The target is a TonB-dependent receptor from Gilvibacter, possibly a single domain of it.

Target sequence: MLSLFANPVFAQARTVSGVVSSTDGPLEGATVILKGSLDYVITDEDGKFEFPRELNKDDVLLITALGLEDAEVVIEADTNFISPILADDPVVIIAALRTEPSKKSQQPEQQ

Starting minibinder sequence: DDDRRRRERRRRLIRFQRMFLNLAKNARSPREILNAFLEILKFIYEEVDDEEFYREMVRFFFRLILRILQ

Folding the sequences together gives this model.
Amino acid sequence: MLSLFANPVFAQARTVSGVVSSTDGPLEGATVILKGSLDYVITDEDGKFEFPRELNKDDVLLITALGLEDAEVVIEADTNFISPILADDPVVIIAALRTEPSKKSQQPEQQ
Amino acid sequence: DDDRRRRERRRRLIRFQRMFLNLAKNARSPREILNAFLEILKFIYEEVDDEEFYREMVRFFFRLILRILQ
């Protein structure tokens, strides 16, 4: 009986979905890329995606969006859902800081 | 108006990313990935007339390629 081919290899492949966010919430139009093959998916209006193929343990997803720092997510054996949050790009933040700071102060009593 | 500009920039980015990644998936060497990048740069230059947005797009793809090639 050659049942060895029905072993854990098939159990490791998983459909992975998730929600990509920025600091402003769910992020439409972010790209989720499987490193190596470059299979990809783009997040919908709610920041949601379902990756178009099953993923294996140790696969790496690269998550990118305009104006934000990219992120990498390493797929674990039990990964079914991810919620990465992309940080603001430091270059964009530096450019914004050259404008007058509009952030209100922390202490109202000093006014 | 800022929401409209943001949605338009996202749509353009999505379009260029699809073009690039579809070319890069079929690449047989790192050189062909760089050629796909050069193709996308031509389309960005021809379509995008806002210089700041053009620079953001070029910077974005340059970083993307560095991540893909490592």

All structures and binding effects here are computed estimates, untested by experiment.

## Variant 1

The template, meaning the best design so far, is initially the starting binder. Its Arg67, in helix 3, lies against target Leu62 and forms salt bridges with target Asp70 and Glu72. Does arginine 67 to asparagine improve complementarity with the target?

No, predicted binding worsens sharply, and no reliable bound structure emerges. Short, neutral asparagine probably cannot replace arginine's reach and charge at this acidic patch.

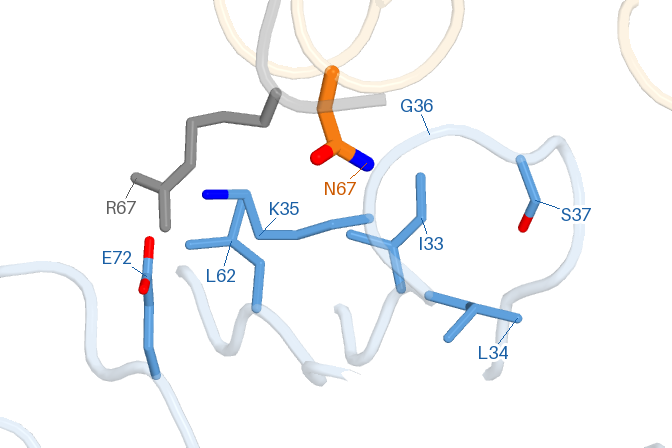
Arginine 67 to asparagine near target Lys35, Leu62 and Glu72, with the old side chain gray, the new one orange and target residues blue. Each close-up shows one of several predicted models, with close polar atoms joined by dashes; the text follows the consensus of the predictions, so the two can differ.

## Variant 2

In helix 1, Arg10 touches target Gly29 and pairs with the charge of Glu28, while Gln17 hydrogen-bonds to target Thr31 and Thr64. Do arginine 10 to serine and glutamine 17 to asparagine together gain affinity?

No, predicted affinity is essentially unchanged. Ser10 only grazes the target, and Asn17 keeps the bond to Thr31 but not Thr64. The lost interactions may be dispensable, or the edits may offset each other.

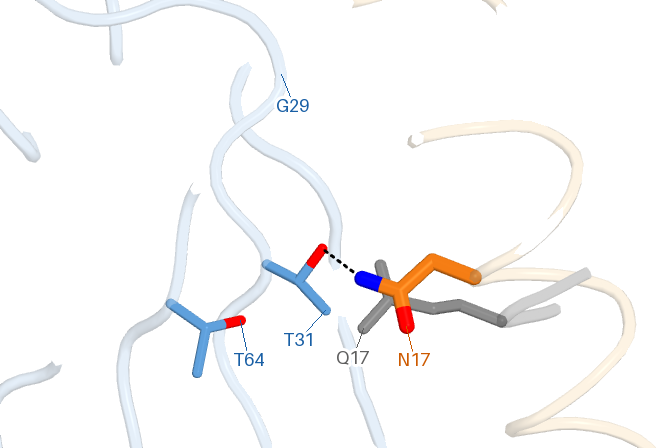
Glutamine 17 to asparagine beside target Gly29, Thr31 and Thr64.

## Variant 3

The template retains Arg10 and its salt bridge to target Glu28. Further along helix 1, Ala24 just brushes target Leu38. What is the verdict on arginine 10 to leucine with alanine 24 to leucine?

Neutral, by prediction. Leu10 rests against Glu28 and Gly29, and Leu24 against Leu38, while binder Phe53 loses touch with target Leu66. This pair alone cannot distinguish two harmless edits from two that cancel.

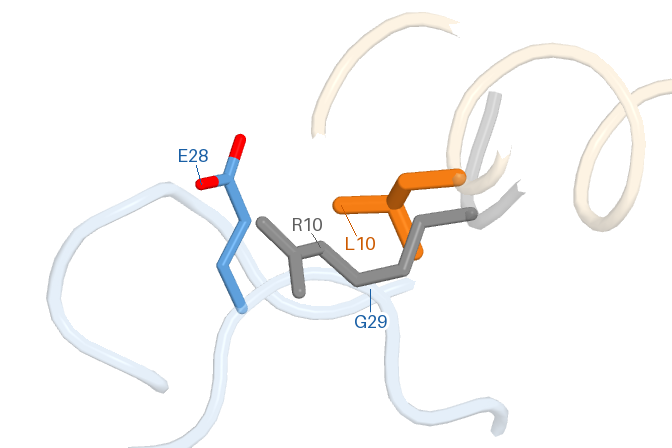
Arginine 10 to leucine beside target Glu28 and Gly29.

## Variant 4

Ile14, in helix 1, nestles against target Gly29 and Ile42. Can you say whether isoleucine 14 to tyrosine raises binding?

It doesn't; predicted binding falls steeply, with no dependable placement of the binder. A large ring probably cannot fit so close to the target's strands.

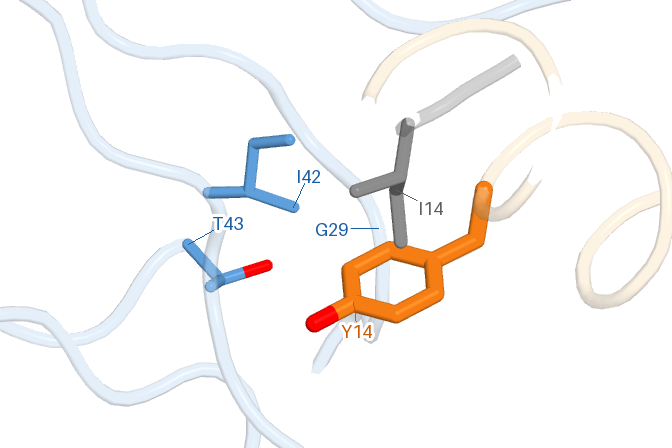
Isoleucine 14 to tyrosine near target Gly29, Ile42 and Thr43.

## Variant 5

Lys25, in helix 1, runs along target Leu38 and forms a salt bridge with Asp39. Does lysine 25 to tyrosine improve the fit to the target?

No, modelled binding is much worse, and the complex becomes uncertain. Tyrosine likely fails because it substitutes a rigid, neutral ring for a flexible chain with a positive tip.

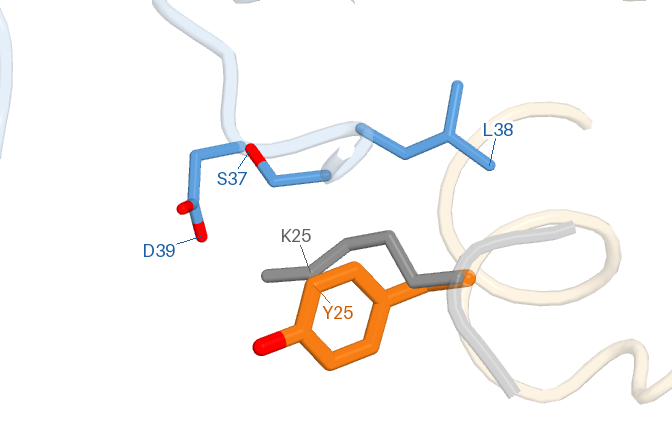
Lysine 25 to tyrosine beside target Ser37, Leu38 and Asp39.

## Variant 6

Ala24 makes only glancing contact with target Leu38. Is alanine 24 to tryptophan a gain-of-affinity substitution?

No, it reduces predicted affinity. Trp24 does settle against Leu38, so the contacts don't explain the loss, though the added bulk may be awkward to accommodate.

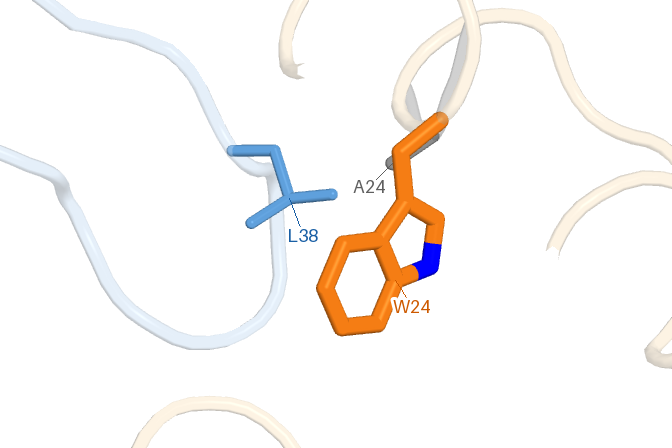
Alanine 24 to tryptophan beside target Leu38.

## Variant 7

The same Ala24, at the fringe of target Leu38, now takes a smaller replacement. What is the verdict on alanine 24 to leucine alone?

Detrimental, according to the model, although Leu24 also reaches Leu38. This site seems to prefer a small side chain, and the result hints that Leu10 offset a penalty in variant 3.

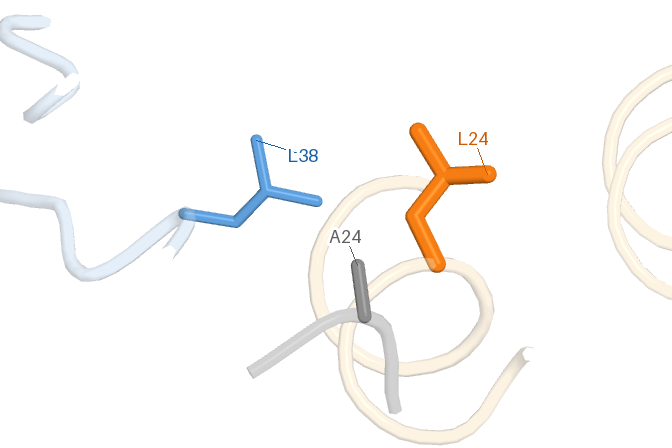
Alanine 24 to leucine beside target Leu38.

## Variant 8

Asn22, in helix 1, hydrogen-bonds to target Tyr40, and Phe60, in helix 3, covers target Thr64, Ala65 and Leu66. Do asparagine 22 to aspartate and phenylalanine 60 to tyrosine raise binding?

They do, in the prediction, and both enter the template. Asp22 keeps the bond to Tyr40 and lies more snugly against it. Tyr60 preserves the ring's contacts and adds a hydrogen bond to Thr64. Either refinement could account for the gain.

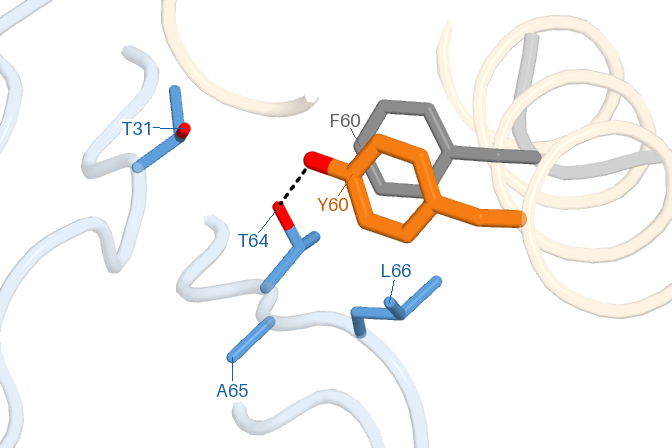
Phenylalanine 60 to tyrosine among target Thr31, Thr64, Ala65 and Leu66.

## Variant 9

Met57, in helix 3, skims target Leu66. Does methionine 57 to asparagine improve complementarity?

No, computed binding worsens. Asn57 skims Leu66 too, so the contacts offer no explanation. Asparagine's poorer helix-forming tendency may contribute.

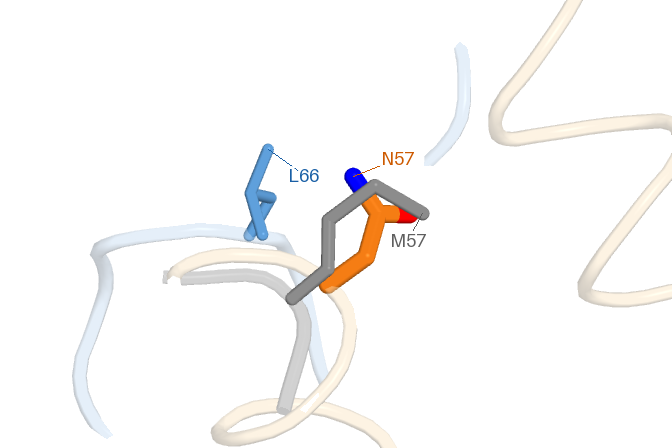
Methionine 57 to asparagine near target Leu66.

## Variant 10

In the current template, Arg18 of helix 1 leans on target Ile42. Is arginine 18 to histidine a gain-of-affinity substitution?

Yes, predicted affinity improves, and the edit is kept. His18 holds on to Ile42 while touching and hydrogen-bonding to target Tyr40, and binder Gln17 now reaches Ile42 as well. A compact polar ring seems well suited to this aromatic and aliphatic surface.

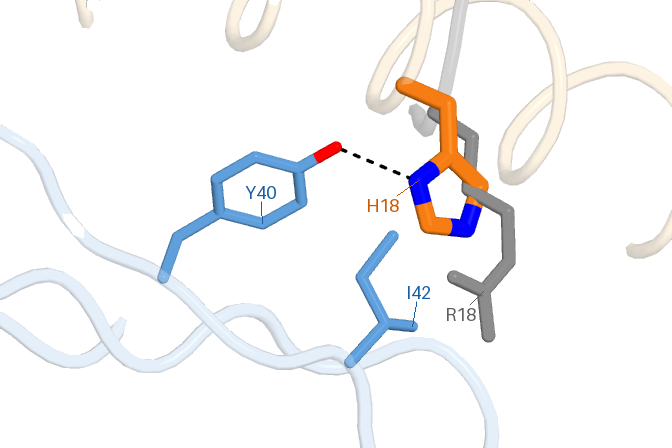
Arginine 18 to histidine beside target Tyr40 and Ile42.

## Variant 11

Leu21, in helix 1, sits on target Ile33 and Tyr40. What is the verdict on leucine 21 to phenylalanine?

Neutral in the model, so the template stands. Phe21 additionally reaches target Thr31 and Leu38, but the binder shifts: its Asp22 parts from Tyr40 and its Lys25 from Leu38. Contacts gained and lost appear to balance.

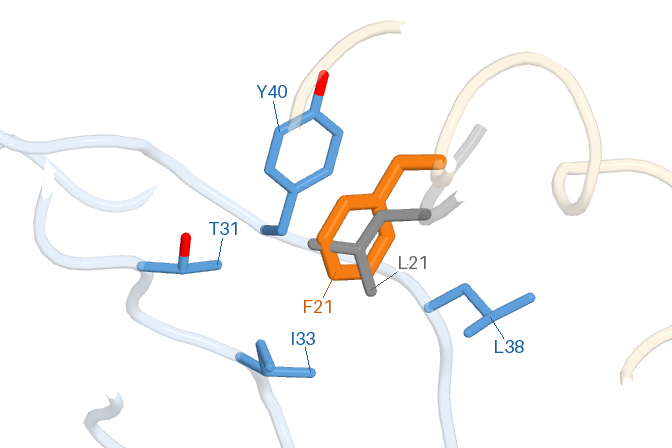
Leucine 21 to phenylalanine among target Thr31, Ile33, Leu38 and Tyr40.

## Variant 12

Arg10 still meets target Glu28 through a salt bridge. Can you say whether arginine 10 to leucine, by itself, raises binding?

It does, by prediction, and Leu10 joins the template. Leucine stays against Glu28 without any charge pairing. The salt bridge was perhaps worth little, and leucine may ease repulsion within this arginine-rich helix.

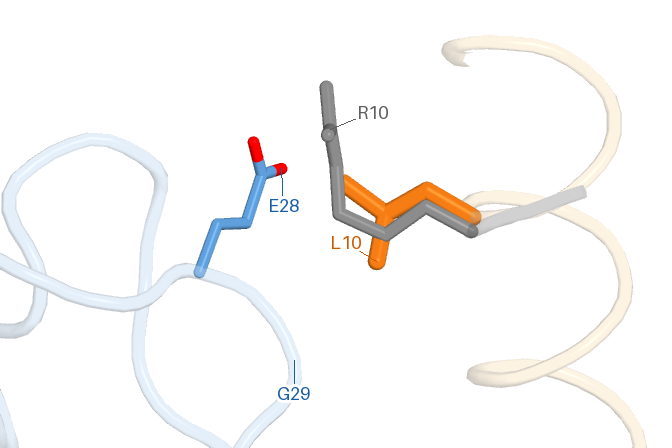
Arginine 10 to leucine beside target Glu28 and Gly29.

## Variant 13

Gln17 now hydrogen-bonds to target Thr31 and the backbone of Gly29, and touches Ile42. Does glutamine 17 to arginine improve complementarity?

No, predicted binding deteriorates greatly, leaving no trustworthy complex. The shorter asparagine was tolerated in variant 2, which suggests room for a modest neutral amide but not for a long, charged side chain.

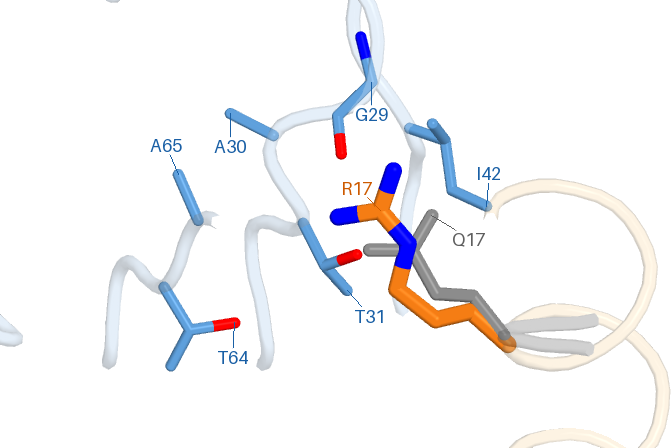
Glutamine 17 to arginine, with the variant laid onto the earlier design's pose, near target Gly29, Thr31, Ile42 and Thr64.

## Variant 14

Ile14 remains tucked against target Gly29 and Ile42. Is isoleucine 14 to threonine a gain-of-affinity substitution?

No, it reduces predicted affinity drastically, and the model cannot place the binder with confidence. Threonine is branched like isoleucine but smaller and polar. Taken with tyrosine's result, this suggests that the site needs a nonpolar group of closely matched size.

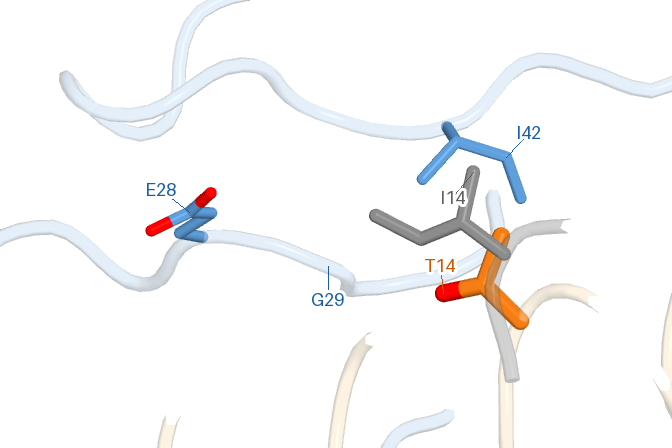
Isoleucine 14 to threonine near target Glu28, Gly29 and Ile42.

## Variant 15

Ala24 lightly brushes target Leu38, while Glu51, in helix 3, has no persistent target contact. What is the verdict on alanine 24 to leucine with glutamate 51 to proline?

Detrimental, as computed. Leu24 only brushes Leu38 here, and Pro51 makes no lasting contact. The loss agrees with leucine's earlier penalty, but proline's share is unknown.

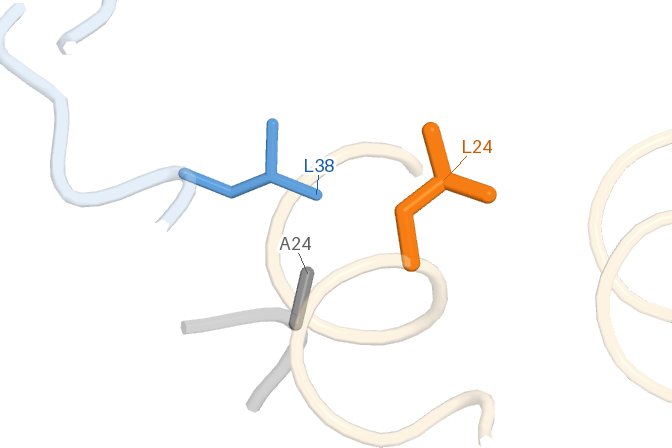
Alanine 24 to leucine near target Leu38.

## Variant 16

Leu21 still rests on target Ile33 and Tyr40. Does leucine 21 to methionine raise binding?

It doesn't; predicted binding is about flat, and leucine stays. Met21 touches the same residues. As with phenylalanine, this patch seems to accept different hydrophobic shapes.

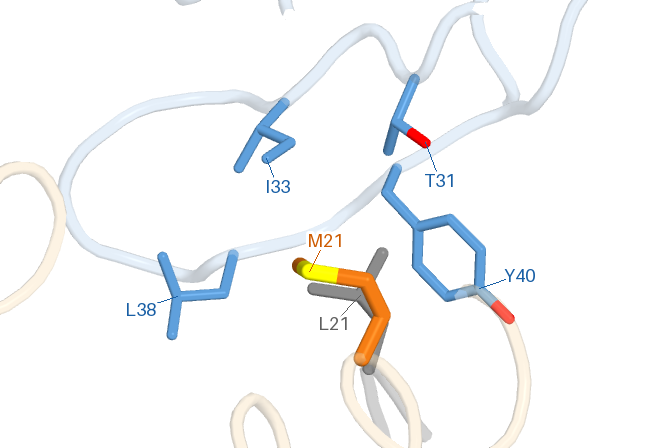
Leucine 21 to methionine among target Thr31, Ile33, Leu38 and Tyr40.

## Variant 17

Neither the binder's Arg9, in helix 1, nor its Ile40, in helix 2, makes sustained contact with the target. Do arginine 9 to asparagine and isoleucine 40 to threonine improve complementarity?

Yes, predicted binding improves, and both edits are kept. Neither new residue engages the target steadily. Around target Thr31, however, binder Tyr60 gains a hydrogen bond while Gln17 trades its own for close packing. The effect is presumably indirect and cannot be assigned to either edit.

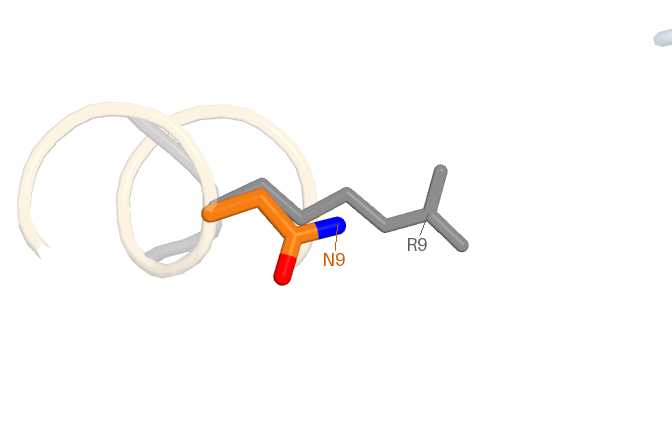
Arginine 9 to asparagine, with the old binder laid onto the new pose and no target residue close enough to draw.

## What the target wants

Variant 17 is the best design overall, with much better predicted binding than the start. It carries the new residues Asn9, Leu10, His18, Asp22, Thr40 and Tyr60.

Final sequence: DDDRRRRENLRRLIRFQHMFLDLAKNARSPREILNAFLETLKFIYEEVDDEEFYREMVRYFFRLILRILQ

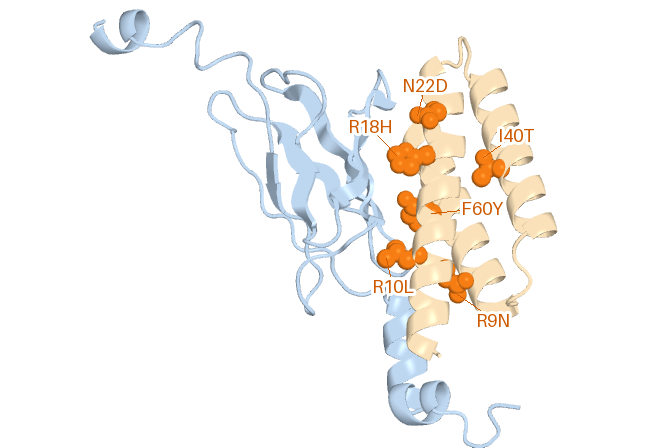
The final complex, with the target pale blue, the binder pale orange and side chains that differ from the start shown as orange spheres.

Helices 1 and 3 carry the modelled interface. On helix 1, the predictions favor isoleucine at 14 against target Gly29 and Ile42, a neutral amide at 17 near target Thr31, and a hydrophobic residue at 21 over target Ile33 and Tyr40. They prefer histidine to arginine at 18, beside Tyr40, and leucine to arginine at 10, beside target Glu28. On helix 3, they favor a ring over target Thr64 to Leu66, with Tyr60 supported only jointly with Asp22.

Positive charge appears important at binder Lys25, facing target Asp39, and Arg67, facing target Asp70 and Glu72. Binder Arg59 and Arg63 also pair with target Asp89, though neither was varied.

The predictions argue against giving up Lys25 or Arg67, putting a bulky or polar residue at 14, placing arginine at 17, enlarging Ala24, or replacing Met57 with asparagine.